User: The target is an adenylate/guanylate cyclase domain-containing protein from Mesorhizobium sp.

Target sequence: MDLSLLFADVRGSTSMAERMMPAEFASLMNRFFKSGSDILIGCDALIDKFVGDELIGLFLPAIVADHPAAAVEAGRRLLSATGHGEPGGPWLPIGIGVHSGTAYVGSVGDGLVADFTAMGDAVNVAARLASQAGPGELLVTEAAWTRGGPRHLPNSERTLELRGRASPIEVRALRIDGISPGS

Starting minibinder: SIEIYQNYFAHLIRALRGIQIQLVEVRERIRENGLPEDDVIEERELEQIESYILNQISETAGMIYILSQ

Backbone model:
Amino acid sequence: MDLSLLFADVRGSTSMAERMMPAEFASLMNRFFKSGSDILIGCDALIDKFVGDELIGLFLPAIVADHPAAAVEAGRRLLSATGHGEPGGPWLPIGIGVHSGTAYVGSVGDGLVADFTAMGDAVNVAARLASQAGPGELLVTEAAWTRGGPRHLPNSERTLELRGRASPIEVRALRIDGISPGS
Amino acid sequence: SIEIYQNYFAHLIRALRGIQIQLVEVRERIRENGLPEDDVIEERELEQIESYILNQISETAGMIYILSQ
Repeated sequence: MDLSLLFADVRGSTSMAERMMPAEFASLMNRFFKSGSDILIGCDALIDKFVGDELIGLFLPAIVADHPAAAVEAGRRLLSATGHGEPGGPWLPIGIGVHSGTAYVGSVGDGLVADFTAMGDAVNVAARLASQAGPGELLVTEAAWTRGGPRHLPNSERTLELRGRASPIEVRALRIDGISPGS
Repeated sequence: SIEIYQNYFAHLIRALRGIQIQLVEVRERIRENGLPEDDVIEERELEQIESYILNQISETAGMIYILSQ
């Protein structure tokens, strides 16, 4: 089915986990999941998981008709909510990837023990975008941008090479700080 | 935090209601018009989404129960 995906990854989470008290790191992650879930719910997403250092939003056309725009807006709200653009810097550095494409949504496994998930190339694209996004960066594929990108906001074009793909992927980069689109 | 799961549970119930309304509508079109390919595909996709939401409702309710102990 046609859908949009958002992946939000915490930058430097391994280093934070090593230098912080376990309770402090857990509190920071809980704050991230609280803000992140409120934003994703407010944008009519389904949420894949609430564990680790990653948030995954599924934006399904049957739930939110303008699913590319909703995914991009959720990404912008996540950057704002984590403090990107604040004078002291973010309280949690995150990178975000948004992609629109075709994925399978359904059960995975033997039927006795099955997980429901989204699968396909679109999921891999969105995940890899998030992993390449710098702190405070929202990377949106051209596929999602042409359908729901905020064209009036500062953005920059980039071409990304993703391991295992024959062709580069065209993306638009957005930042909350409003200085200028990175080149 | 139990509040995260409670808020998401309420969201899932709203999403389920919306999907079930769409299922009624597409099934009515199928009944009235035979088996149009686009409507059959839409029904199948809505059923997949319904199953996903029901699974998430079950998991989220389980987490609320665990965290309320």

Reply: All structures and outcomes here are computed predictions, and none has been confirmed by experiment.

User: Pick the word for the predicted binding of the binder's Gln22Met variant: stronger or weaker?

Reply: Weaker, so the starting design stays. Gln22, in the binder's first helix, hydrogen-bonds to the backbone of target Ala62. Methionine rests against the same residue without making that bond, which suggests a polar side chain suits this loop better.

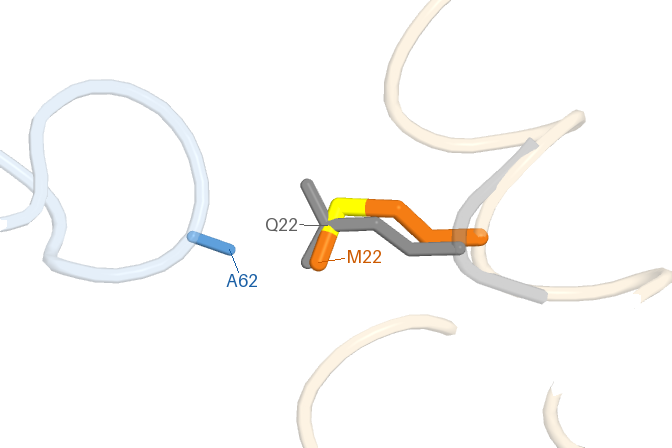
Gln22Met beside target Ala62, with the old side chain in gray, the new one in orange and the target in blue. Only one of the repeated predictions is pictured each time, with dashes for its possible hydrogen bonds; the text counts only contacts that most of the models share.

User: Tell me whether Gln48Gly affects how the binder binds the target.

Reply: It seems to: predicted binding improves, and the mutation is kept. Gln48, in the second helix, only grazes target Met1, Tyr104 and Val105, and glycine grazes target Val105 and Gly106. Nearby, binder Ser51 gains a hydrogen bond to target Ser107, and binder Ile53 settles against target Leu46. Removing the side chain may let the helix sit closer.

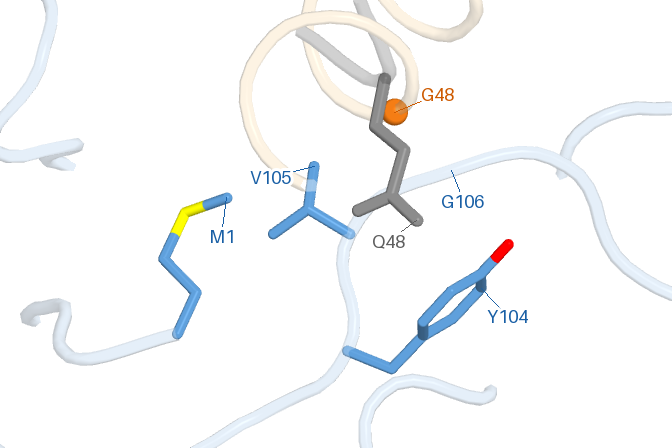
Gln48Gly with target Met1, Tyr104, Val105 and Gly106.

User: Is the effect of Glu3Tyr on predicted affinity positive, negative, or null?

Reply: Strongly negative, so Glu3 stays. This residue near the binder's N-terminus only brushes target Lys34, yet the variant cannot be placed reliably on the target. Lost charge attraction or the ring's bulk could matter, but so light a contact does not explain so large a drop.

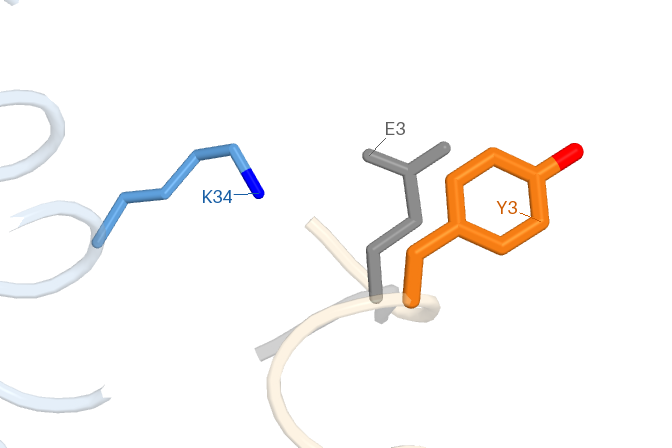
Glu3Tyr laid onto the earlier design's pose, beside target Lys34.

User: Does the Gln56Tyr variant outperform the best design so far at binding?

Reply: No, it is predicted to underperform by a wide margin and is dropped. Gln56, in the binder's second helix, hydrogen-bonds to the backbone of target Ile47. With tyrosine, no dependable binding arrangement emerges. The rigid ring probably cannot fit where the slender amide reaches the backbone.

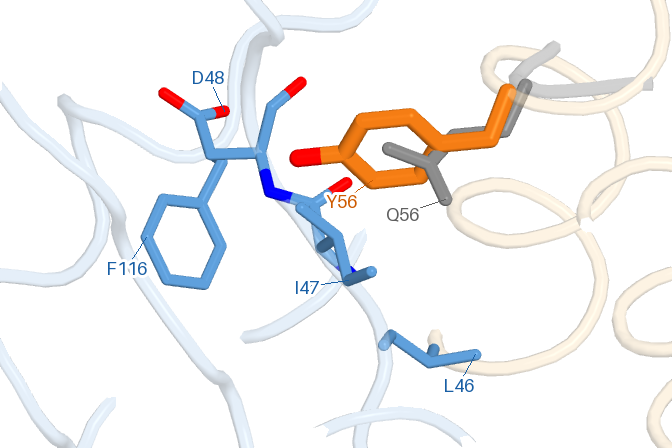
Gln56Tyr laid onto the earlier design's pose, among target Leu46, Ile47, Asp48 and Phe116.

User: Which word fits the Ile21Thr variant's predicted binding: stronger or weaker?

Reply: Stronger, and it becomes the best design so far. Neither residue at this first-helix position keeps steady contact with the target, so the effect is presumably indirect. Binder Tyr52 gains a hydrogen bond to target Asp48, and binder Ser51 and Asn55 now meet target Phe116, although Ser51 loses its bond to target Ser107.

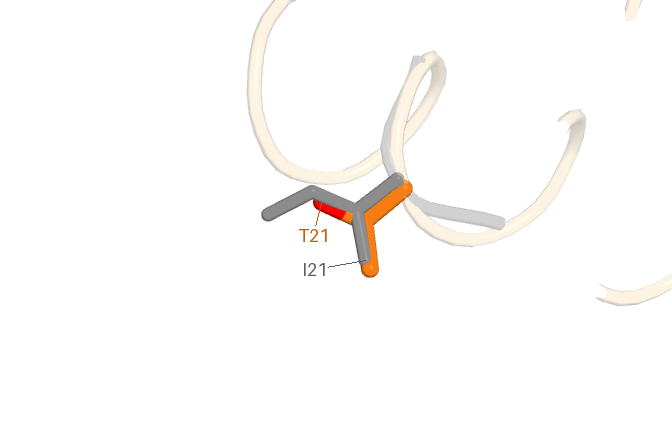
Ile21Thr, with no target residue close enough to be drawn.

User: Tell me whether Glu45Trp affects binding.

Reply: It seems to: modelled binding weakens, so Glu45 stays. This second-helix residue lies against target Met1, as does tryptophan. The large ring finds no additional partner, and binder Tyr52 loses its hydrogen bond to target Asp48.

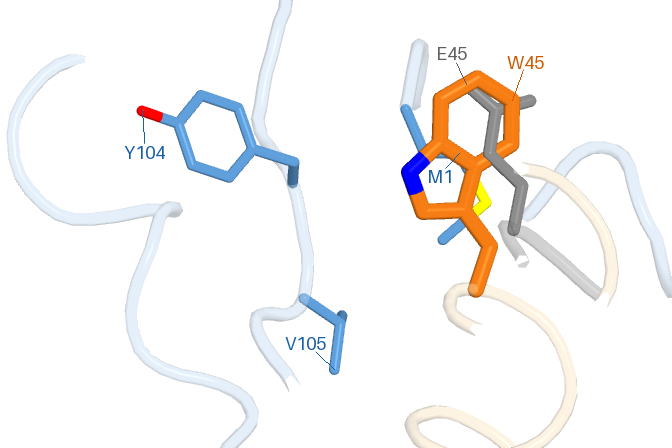
Glu45Trp with target Met1, Tyr104 and Val105.

User: Is the combined effect of Leu12Pro, Glu45Leu and Ser51Asp on predicted affinity positive, negative, or null?

Reply: Strongly negative, and none is kept. Beforehand, binder Leu12 brushes target Leu46, while binder Glu45 and Ser51 rest against target Met1 and Phe116, respectively. Afterward, the binder's position is uncertain. Proline may break the first helix, and aspartate would put a charge beside a nonpolar ring, but no single mutation can be blamed.

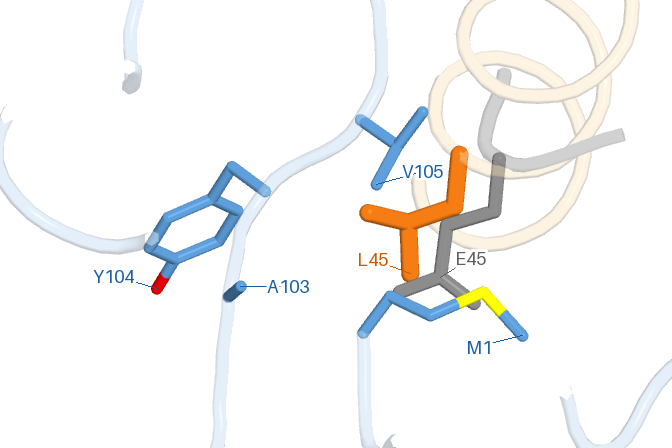
Glu45Leu with target Met1, Ala103, Tyr104 and Val105.

User: Does the variant with His11Tyr, Ser51Tyr and Tyr52Ser outperform the best design so far?

Reply: No, its predicted binding is far weaker, with no reliable placement, and it is discarded. Binder His11 had touched target Ile41 and Asp44 and hydrogen-bonded to the backbone of target Ala45, while binder Ser51 met target Phe116. Binder Tyr52 had nestled among target Leu46, Leu58, Val105, Phe116 and Thr117 and bonded to target Asp48. Serine would leave that largely hydrophobic pocket empty, a plausible cause, though the other mutations may contribute.

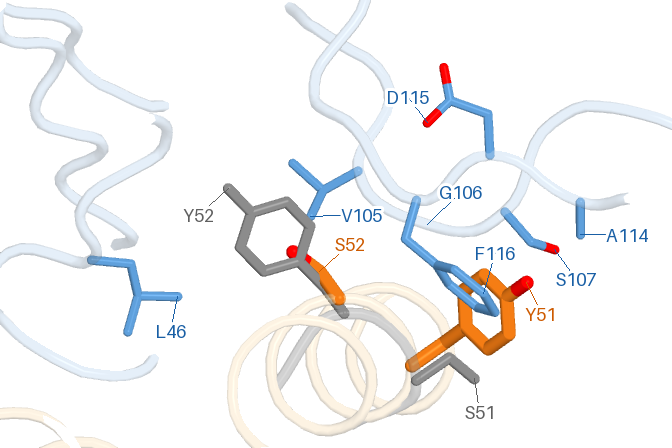
Tyr52Ser and Ser51Tyr laid onto the earlier design's pose, near target Leu46, Val105, Ser107 and Phe116.

User: Pick the word for the Tyr8Ile variant's predicted binding: stronger or weaker?

Reply: Weaker, so Tyr8 stays. From the binder's first helix, it presses against target Ile41, Ile47 and Phe50 and hydrogen-bonds to the Ile47 backbone. Isoleucine touches target Ser37, Ile47 and Phe50 but has no hydroxyl for that bond. Binder Ile4, Ser51 and Tyr52 also lose contact with target Phe50, Phe116 and Thr117, respectively, suggesting that Tyr8 helps seat both helices.

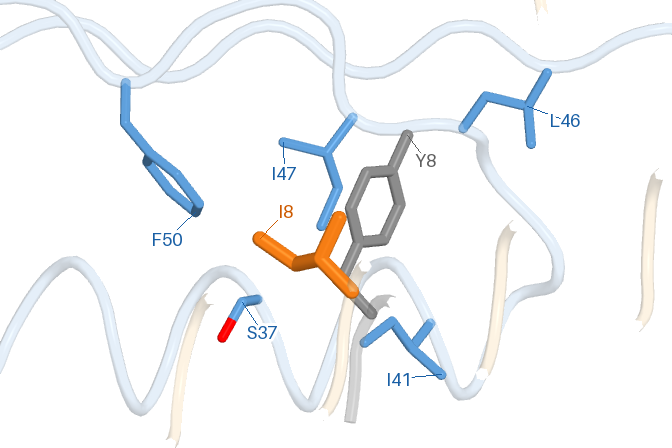
Tyr8Ile with target Ser37, Ile41, Ile47 and Phe50.

User: Tell me whether Ile4Asn, Asn7Leu and Ile53Ser together affect binding.

Reply: They seem to: predicted binding weakens sharply, and all are dropped. Before the change, binder Ile4 sits against target Phe33, Lys34 and Phe50, binder Asn7 skims target Asp38 and Ile41, and binder Ile53 meets target Leu46. The variant yields no trustworthy complex. Making both isoleucines polar probably sacrifices hydrophobic packing, though the mutations' effects cannot be separated.

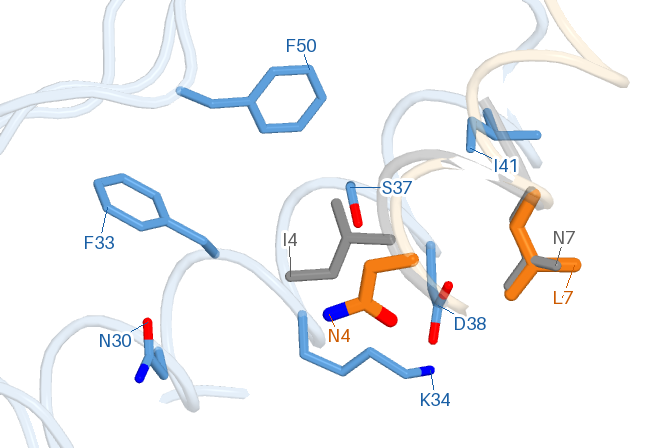
Ile4Asn and Asn7Leu laid onto the earlier design's pose, near target Phe33, Lys34, Asp38, Ile41 and Phe50.

User: Is the effect of Ile49Tyr on computed affinity positive, negative, or null?

Reply: Strongly negative, so Ile49 stays. It reaches from the binder's second helix to target Met1 and Leu60, a good match between nonpolar side chains. With tyrosine, the binder has no well-defined place on the target, perhaps because the longer, polar-tipped side chain crowds this spot.

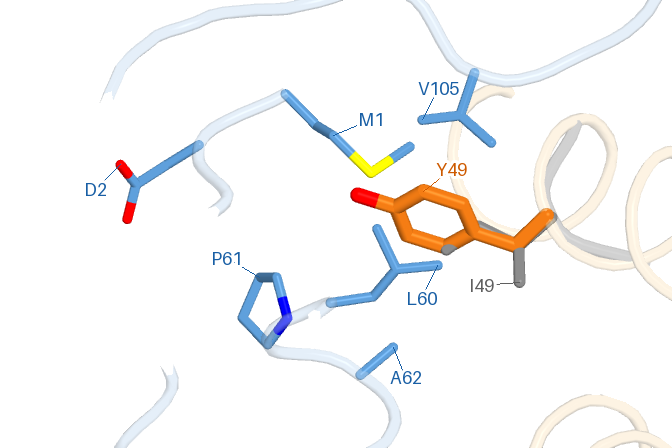
Ile49Tyr laid onto the earlier design's pose, near target Met1, Leu60, Ala62 and Val105.

User: Does the Ile19Ser variant outperform the best design so far at binding?

Reply: No, it is predicted to fall far short and is set aside. Ile19, in the binder's first helix, leans on target Ala62, whereas serine makes no lasting contact. Binder Gln22 now rests against that alanine, but binder Tyr52 loses its bond to target Asp48, and binder Ile53 leaves target Leu46. The isoleucine's bulk may help hold the helices in position.

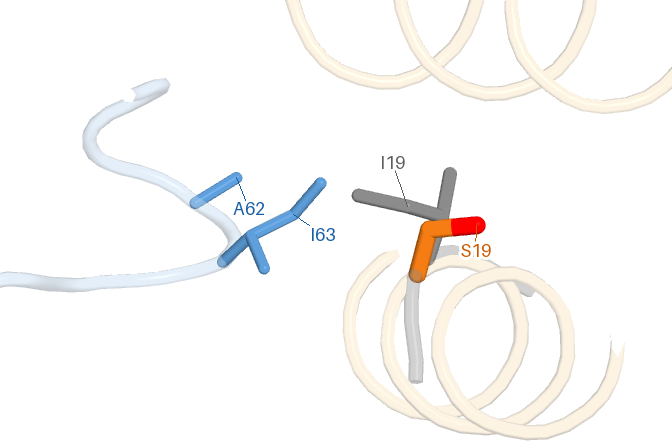
Ile19Ser with target Ala62 and Ile63.

User: Which describes the Glu45Val variant's expected binding: stronger or weaker?

Reply: Weaker, so binder Glu45 stays again. Valine keeps the contact with target Met1, but the bond between binder Tyr52 and target Asp48 disappears, as it does with tryptophan. Since small and large nonpolar replacements both lose ground, glutamate's charge or flexibility may be what matters.

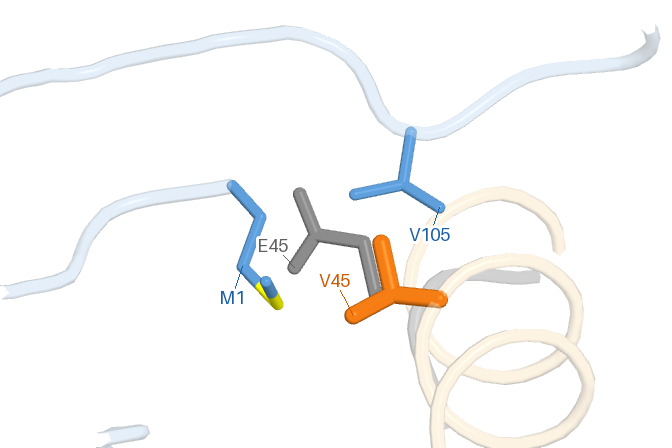
Glu45Val with target Met1 and Val105.

User: Tell me whether Ala15Leu, Asn55Ala and Glu59Asp together affect binding.

Reply: They seem to: predicted binding improves, and all are carried forward. In the binder's first helix, Ala15 hardly reaches target Ile63, while leucine fits against both it and target Leu46. In the second, Asn55Ala trades packing against target Phe116 for glancing contacts with target Ser107, Gly111, Leu112 and Ala114. Position 59 has no steady contact either way.

Binder Tyr52 gains contact with target Ala114 but loses its bond to target Asp48, and binder Ile19 and Ser51 no longer pack against target Ala62 and Phe116, respectively. Those contacts therefore look dispensable, and their loss may not explain the earlier setbacks. Leucine covering a hydrophobic patch is a plausible source of the gain, but no variant isolates it.

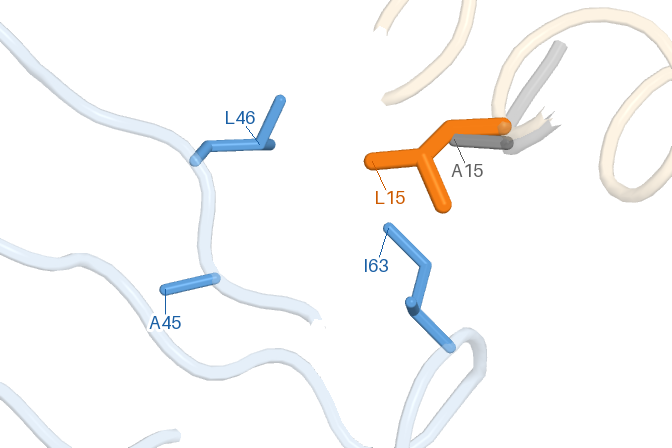
Ala15Leu with target Ala45, Leu46 and Ile63.

User: Is the effect of Ala10Pro on predicted affinity positive, negative, or null?

Reply: About null, and it is not adopted. Neither residue at this first-helix position steadily touches the target. Proline usually strains a helix, and the contacts do not explain why it is tolerated here.

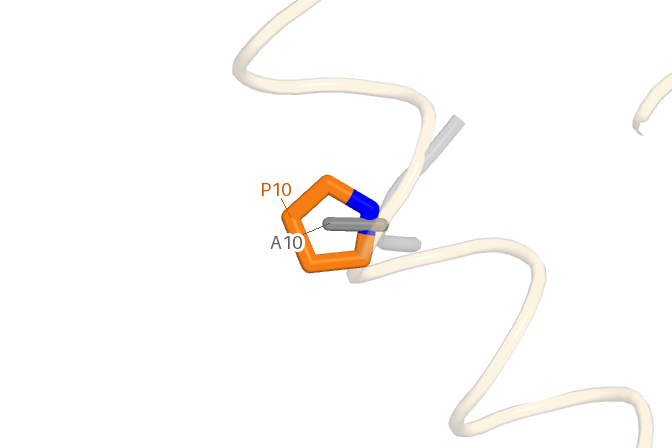
Ala10Pro, with no target residue near enough to be shown.

User: Does the Asp38Ala variant outperform the best design so far at binding?

Reply: No, they are predicted to perform alike, so binder Asp38 stays. Neither aspartate nor alanine at this second-helix position makes lasting contact with the target, which fits the lack of effect.

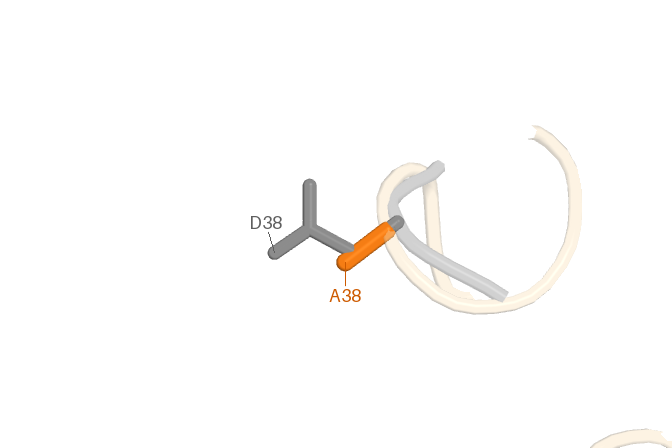
Asp38Ala, with no target residue close enough to appear.

User: Which design is best overall, and what does this target want from a binder?

Reply: The best carries Ala15Leu, Ile21Thr, Gln48Gly, Asn55Ala and Glu59Asp. It is predicted to bind far better than the starting design, with a confidently modelled interface.

Final sequence: SIEIYQNYFAHLIRLLRGIQTQLVEVRERIRENGLPEDDVIEERELEGIESYILAQISDTAGMIYILSQ

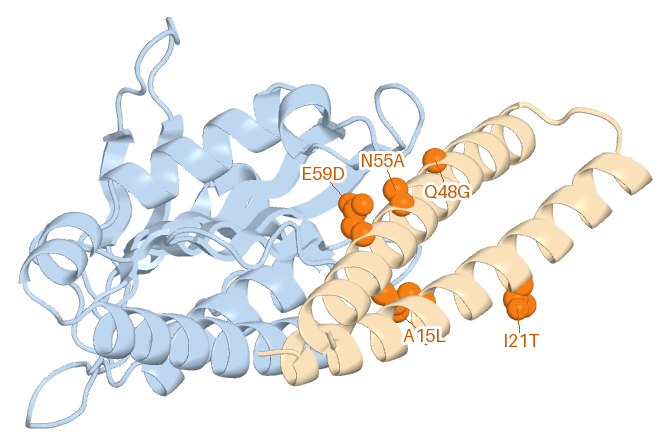
The final complex, with the target in pale blue, the binder in pale orange and the side chains that differ from the start as orange spheres.

The predictions favor two helices that cover the target's hydrophobic surface and hydrogen-bond to its loop backbones. On the binder's first helix, nonpolar Ile4 meets target Phe33 and Phe50, binder Tyr5 also meets Phe50, and binder Leu15 covers target Leu46 and Ile63. Binder Tyr8, His11 and Gln22 supply polar groups for the backbones of target Ile47, Ala45 and Ala62, respectively. Position 19 prefers isoleucine to serine, even though its direct contact does not persist.

On the second helix, binder Tyr52 fills a pocket lined by target Leu46, Leu58, Val105, Phe116 and Met119, which appears to suit a large aromatic. Aliphatic side chains flank it, with binder Ile49 against target Met1 and Leu60, and binder Ile53 against target Leu46. Binder Gln56 bonds to the backbone of target Ile47 and Asp48, and binder Ser51 to target Ser107. Glutamate is favored at binder position 45, glycine at 48 and, away from the interface, threonine at 21.

The predictions disfavor tyrosine at binder positions 3, 49 and 56, and nonpolar replacements at 8, 22 and 45. Less certainly, because these mutations come in combinations, they also argue against proline at 12 and small polar residues at 4, 52 and 53.